Q: What is the target?

A: A bacterial single-stranded DNA-binding protein, possibly just one domain of it.

Q: Here is the target sequence: MYGEATFSIIGNVGQIRQAGSTLKVSLCANYSRKDNRGNWADDPHWNTVTVFHEPTQKFIREYVRKGDMVRVTGVMREGRYDKDGETVFTHDLISLRFSRLGPKREDSEAEPQPPAPAGDDLDDKIPF

And the starting binder: SSASSREEIEEEMMRRMAQAINKVFDEFERTGGPEAEEERDKRIKKLASEYYEEMRRREEAAS

Here is the predicted structure of the unmutated complex.
């Protein structure tokens, strides 16, 4: 019999770096939610995936930029290494599918963008 | 109903690839050094290519 662990991440690209013959791509999954007062709160979760597939690496180098939204699926496995005489456990995320979604999103937030609704006056509110 | 059969096929392929990838890591776990890591990575690259080719074949067989 066998076990398996897989992952699926939708998030914004952070860093893209070469690691040997692979690319490592950090991804931010932001679990934005409204609090009990109706304010939006960010809840960012960073993970790094490793891309082995050479054509996907070329696609990323040519077409994927920091801030882009992507969907990545693949295999999760335990990693470990020694640090100062202690074993440190990690979760290695090995990409099998890597897709760029929608329009780009810049990490720098160089463009201040208003939210979609639109500059309406307060008198357009819905009473409760 | 057949509406979810594509999703079931994709999940099964992911399971098969997860097993294959883990077997490759296990095969090279006791062999250290940059040559072993390069061979491991080469095999994982081949598995990834097979995954993408199978997904393409499935799309072509959708008639």
């Amino acid at each position: 019999m066998y076990g398996e662990a897989t992952f699926s991440i939708i998030g914004n690209v952070g860093q893209i770096r070469q690691a040997g013959s692979t690319l490592k791509v950090s991804l931010c999954a932001n679990y934005s939610r409204k609090d009990n007062r109706g304010n939006w709160a960010d809840d960012p979760h960073w993970n790094t995936v490793t891309v082995f597939h050479e054509p996907t690496q070329k696609f990323i180098r040519e077409y994927v930029r920091k801030g882009d939204m992507v969907r990545v699926t693949g295999v999760m496995r335990e990693g470990r290494y020694d640090k100062d005489g202690e074993t440190v456990f990690t979760h290695d995320l090995i990409s099998l599918r890597f897709s760029r979604l929608g329009p780009k999103r810049e990490d720098s937030e160089a463009e201040p963008q208003p939210p979609a609704p639109a500059g309406d006056d307060l008198d357009d509110k819905i009473p409760f | 109903s057949s509406a979810s059969s594509r999703e079931e096929i994709e999940e099964e392929m992911m399971r098969r690839m997860a097993q294959a990838i883990n077997k490759v890591f296990d095969e090279f776990e006791r062999t250290g050094g940059p040559e072993a890591e390069e061979e491991r990575d080469k095999r994982i690259k081949k598995l990834a290519s097979e995954y993408y080719e199978e997904m393409r074949r499935r799309e072509e067989a959708a008639s």

Where does it sit?

A: Its two helices lie across target strands bearing V75, R77, I94 and L96, and a loop bearing F52 and H53. The structures and binding effects here are all computed, so they are plausible guesses rather than measurements.

Q: The first candidate has R15->I and D41->E. Binder R15 touches target E4, and D41 touches target F52. What's the binding outcome?

A: A predicted reduction. The candidate has no reliable placement, and either mutation could be responsible.

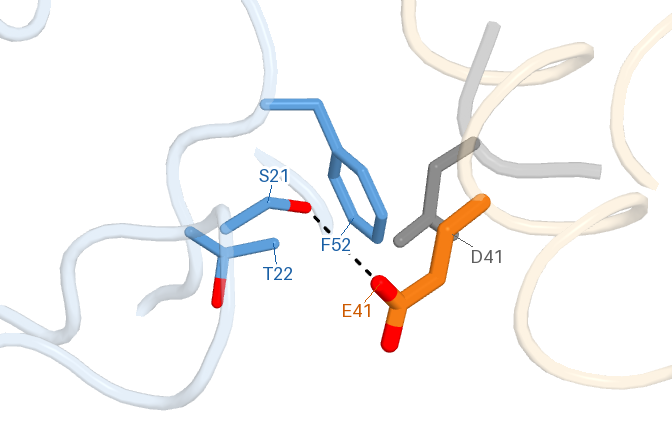
D41->E near target S21, T22 and F52, with the old side chain gray, the new one orange and target residues blue. Each close-up shows one of several predicted models, with close polar atoms joined by dashes; only those that persist from model to model count as bonds in the text.

Q: R15->L alone, again beside target E4: keep or toss, binding-wise?

A: Either. Predicted binding is about the same, and the parent stays. Leucine still touches E4, so a positive charge seems unnecessary here.

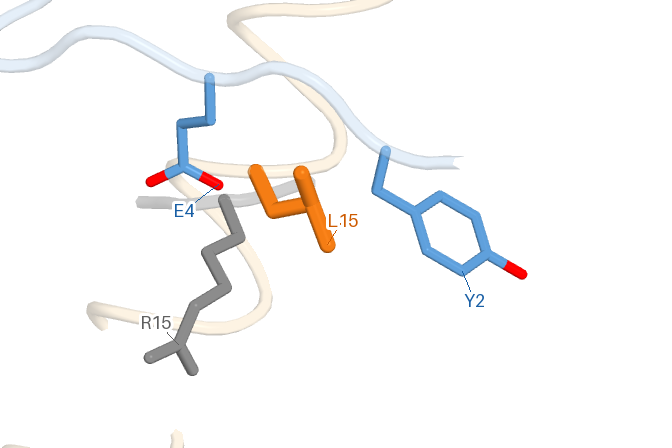
R15->L near target Y2 and E4.

Q: Binder K45 hydrogen-bonds to target S21, rests against F52 and forms a salt bridge with E54. What does K45->H do to the strength of the complex?

A: Weakens it, in the prediction, leaving the binder's position uncertain. A rigid ring may fit poorly where flexible lysine lay.

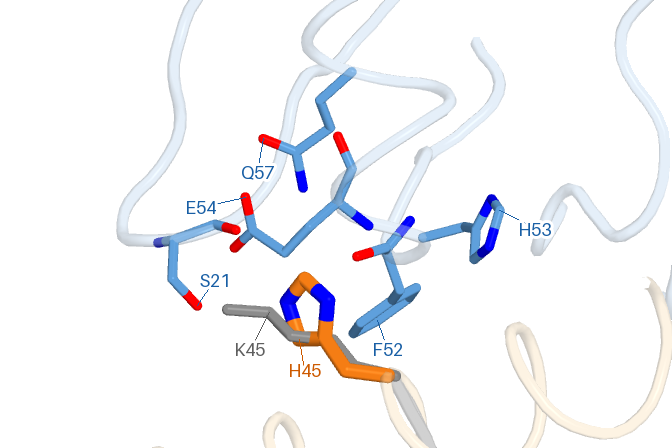
K45->H near target S21, F52 and E54.

Q: What's the outcome of K45->Y with M55->E? K45 has those same partners, and binder M55 only grazes target R97.

A: A reduction in predicted binding, with no dependable arrangement. Another ring at 45 could be the trouble, though M55->E may contribute.

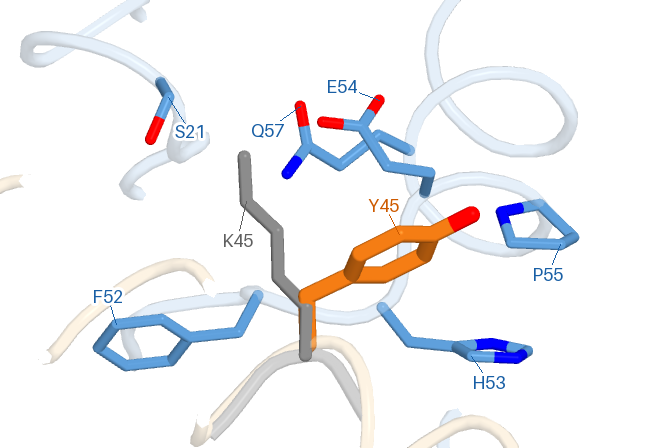
K45->Y near target S21, F52 and E54.

Q: Binder Q19 lies against target Y2. Q19->R: keep or toss?

A: Either; binding is modelled as about equal, so the parent stands. Arginine retains Y2 and adds a salt bridge to target E4. Water may compete too well for that charge pair to help.

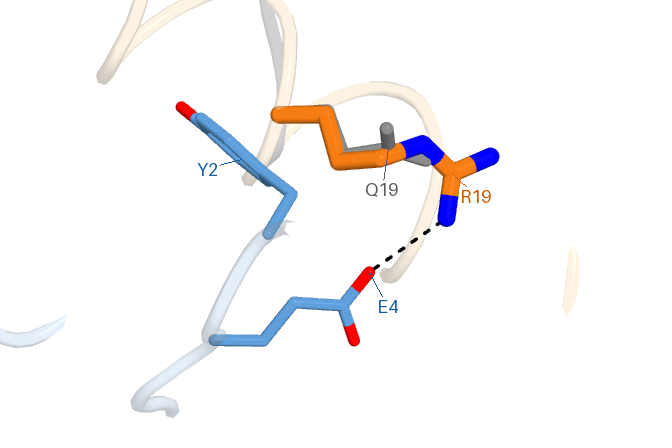
Q19->R near target Y2 and E4.

Q: Binder F25 leans on target R77 and I94. What does F25->D do to the complex?

A: Weakens it, by prediction, and no clear binding mode emerges. Aspartate could pair with arginine in principle, but probably cannot replace a ring covering greasy I94.

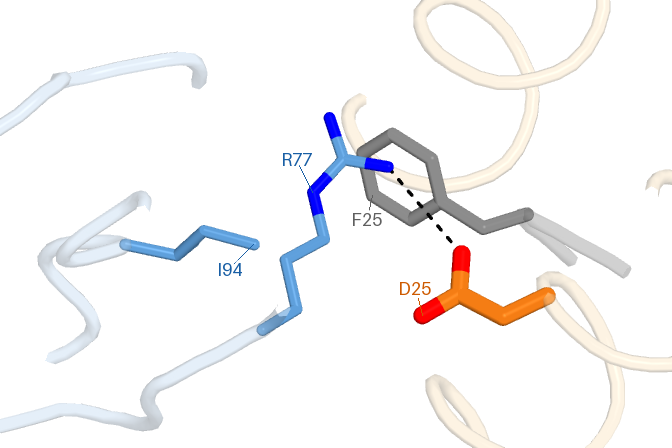
F25->D near target R77 and I94.

Q: What's the outcome of I21->G with M55->A? Binder I21 contacts target I94 and L96, while M55 brushes R97.

A: A predicted reduction, without a trustworthy placement. Glycine removes a hydrophobic side chain and tends to loosen helices, making it the likelier culprit, though the pair isn't separated.

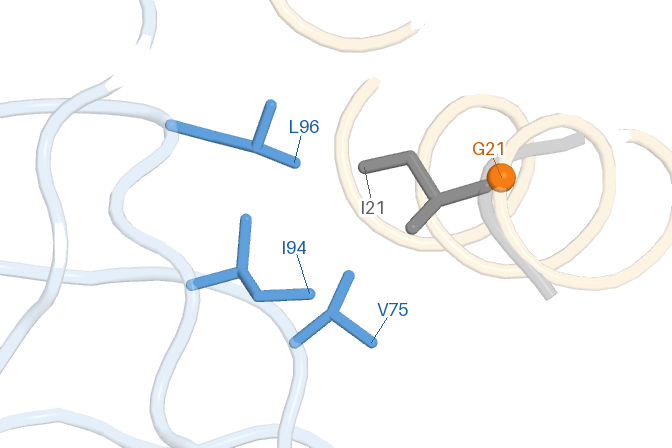
I21->G near target V75, I94 and L96.

Q: Binder I21 sits on target I94 and L96, and Y51 also touches L96. I21->Y with Y51->H: keep or toss?

A: Toss; predicted binding worsens and the docking becomes uncertain. Tyrosine might crowd the patch, or histidine might cover L96 less well.

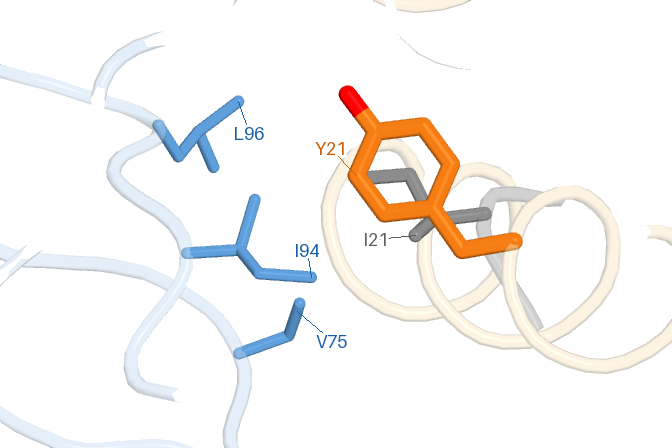
I21->Y near target V75, I94 and L96.

Q: Binder A48 touches target H53. What does A48->M do to the complex?

A: Strengthens it, in the model, and this becomes the parent. Methionine reaches target F52 and L96 as well as H53, although binder Y52 loses its hydrogen bond to target T56. The long, pliable side chain probably fills space that alanine left empty.

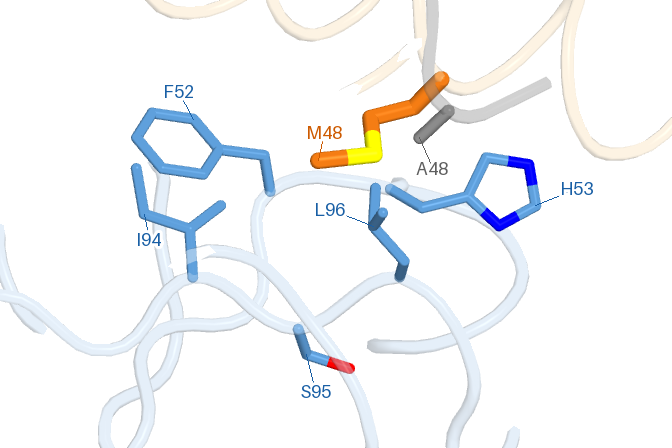
A48->M near target F52, H53 and L96.

Q: What's the outcome of F25->L, where the binder's ring meets target R77 and I94?

A: A large predicted reduction, with no settled position. Hydrophobicity alone seems insufficient; the broad, flat ring probably matters.

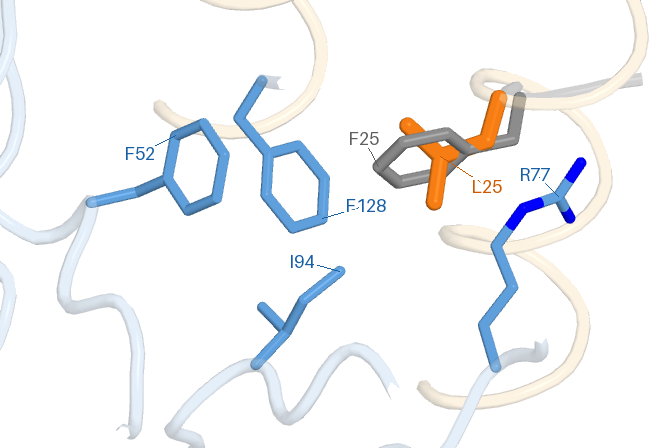
F25->L near target F52, R77 and I94.

Q: Binder A18 rests on target V75. A18->T: keep or toss?

A: Either. Computed binding hardly moves, and alanine stays. Threonine touches target E4 along with V75, suggesting a little spare room but no reward for this use of it.

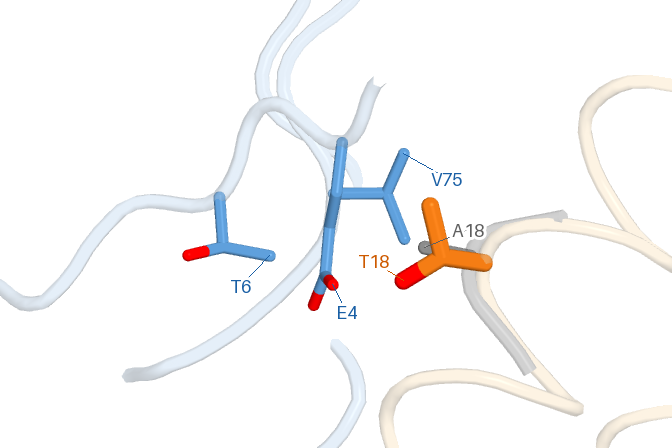
A18->T near target E4, T6 and V75.

Q: In this parent, binder M14 contacts target T6 and L96. What does M14->N do to the complex?

A: Weakens it sharply, as predicted, and the placement becomes unreliable. Short, polar asparagine presumably lacks methionine's nonpolar reach.

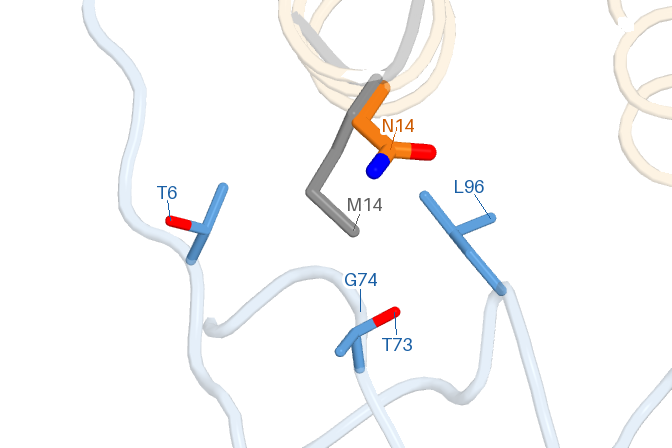
M14->N near target T6, T73 and L96.

Q: Binder I44 lies against target F52. What's the outcome of I44->Q?

A: A large reduction in expected binding, with no convincing fit. An amide is probably a poor substitute for hydrocarbon against that ring.

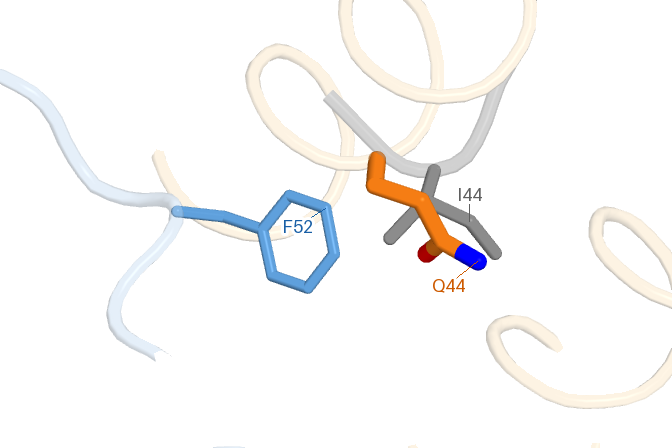
I44->Q near target F52.

Q: Binder N22 hydrogen-bonds to target R77, and K45 engages S21, F52 and E54. N22->H with K45->R: keep or toss?

A: Either; predicted binding is similar, so neither is carried forward. The binder shifts. Histidine keeps the bond to R77 and also leans on it, while arginine holds S21 and F52 but loses E54. The salt bridge may be dispensable, or a gain may offset its loss.

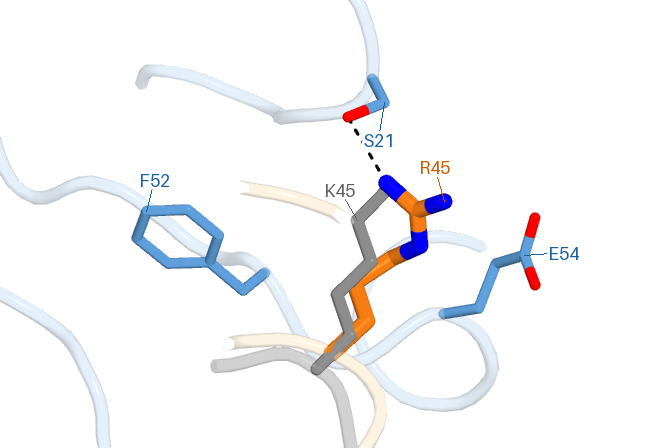
K45->R near target S21, F52 and E54.

Q: What do M14->S and D41->M do to the complex? Binder M14 touches target T6 and L96, and D41 touches F52.

A: Weaken it greatly, in the prediction, with no dependable docking. That fits the earlier result for a short polar residue at 14, but D41->M may share the blame.

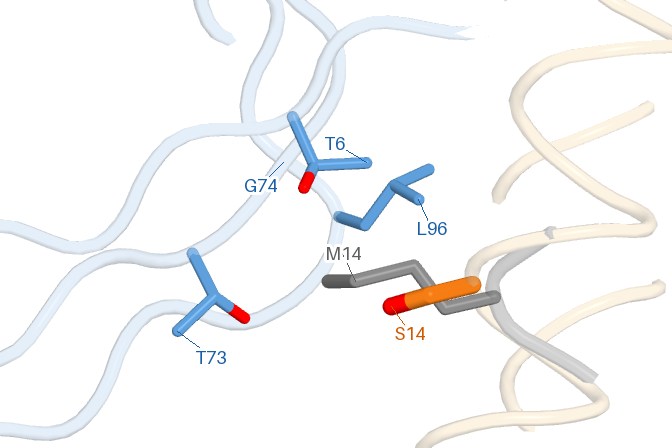
M14->S near target T6, T73 and L96.

Q: What's the outcome of N22->L with E29->S? Binder N22 hydrogen-bonds to target R77, and loop residue E29 forms a salt bridge with target R80.

A: A large predicted improvement, making this the parent. Leucine nestles against R77, and serine has no persistent target contact. Binder M14 trades target L96 for R97, D41 gains T22, and K45 loses a hydrogen bond to S21. Arginine's hydrocarbon stem may suit leucine, or releasing the loop may let the helices settle. Neither mutation can be credited alone.

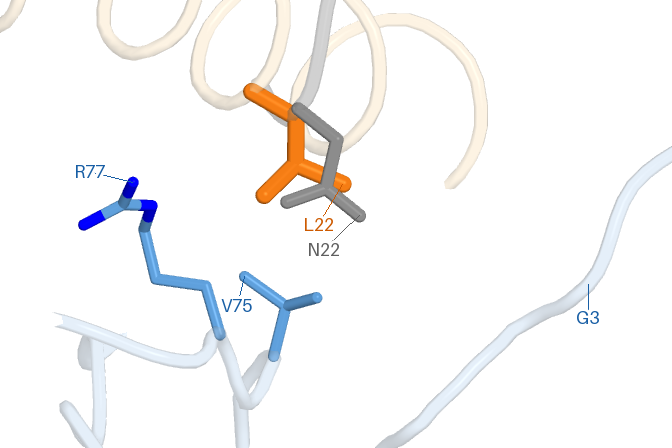
N22->L near target V75 and R77.

Q: Binder F25 contacts target R77 and I94; K45 touches S21 and F52 and pairs with E54. F25->Y with K45->T: keep or toss?

A: Toss; modelled binding worsens. Tyrosine keeps both neighbours, while threonine hydrogen-bonds to the F52 backbone and touches E54 without the salt bridge. These contacts don't clearly explain the drop or which mutation causes it.

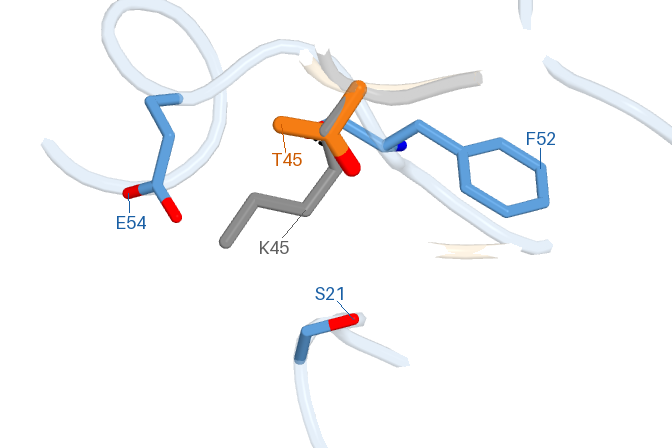
K45->T near target S21, F52 and E54.

Q: What does K45->S alone do to the complex, given lysine's contacts with target S21 and F52 and its salt bridge to E54?

A: Strengthens it, by prediction, and it is kept. Serine hydrogen-bonds to the backbone of F52 and E54. The binder shifts, bringing its F25 against target F52 and letting its S49 hydrogen-bond to H53. A small hydroxyl side chain may allow a closer approach. Threonine's extra methyl could hinder that, or its accompanying F25->Y could have masked a benefit.

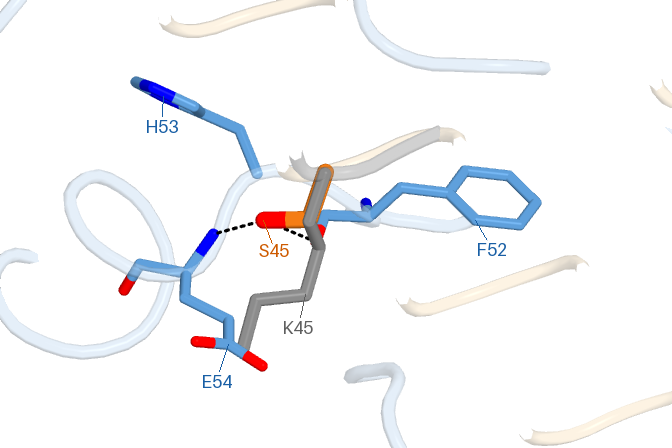
K45->S near target F52, H53 and E54.

Q: Which design is best overall?

A: The one carrying N22->L, E29->S, K45->S and A48->M. Its predicted binding is far better than the start's, with a confidently modelled interface.

Its sequence is: SSASSREEIEEEMMRRMAQAILKVFDEFSRTGGPEAEEERDKRISKLMSEYYEEMRRREEAAS

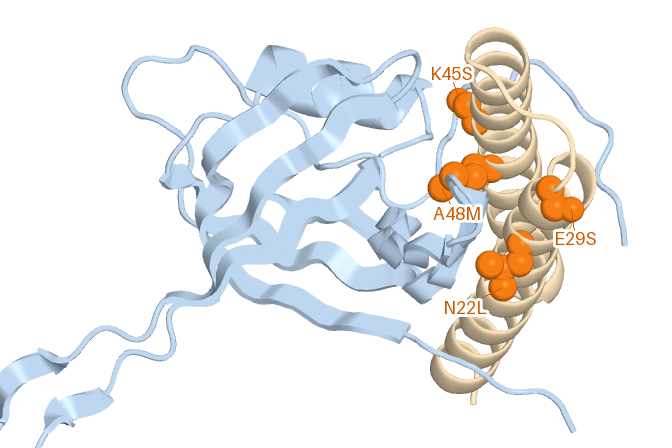
The final complex, with the target pale blue, the binder pale orange and the mutated side chains as orange spheres.

Q: What does this target want from a binder?

A: The predictions favor nonpolar cover for the target's strands and F52 loop. On the binder, that means phenylalanine at 25 against target F52, R77 and I94, isoleucine at 44 against F52, methionine at 48 against H53 and L96, and a long nonpolar residue at 14. Isoleucine at 21 and leucine at 22 also suit, though they are tested only in paired mutations.

At 45, they favor serine bonding to the target's backbone over lysine with its salt bridge. Binder positions 15, 18 and 19 tolerate the changes tried singly, without gain. The predictions argue against short polar residues at 14, glutamine at 44, leucine or aspartate at 25, and probably rings at 45.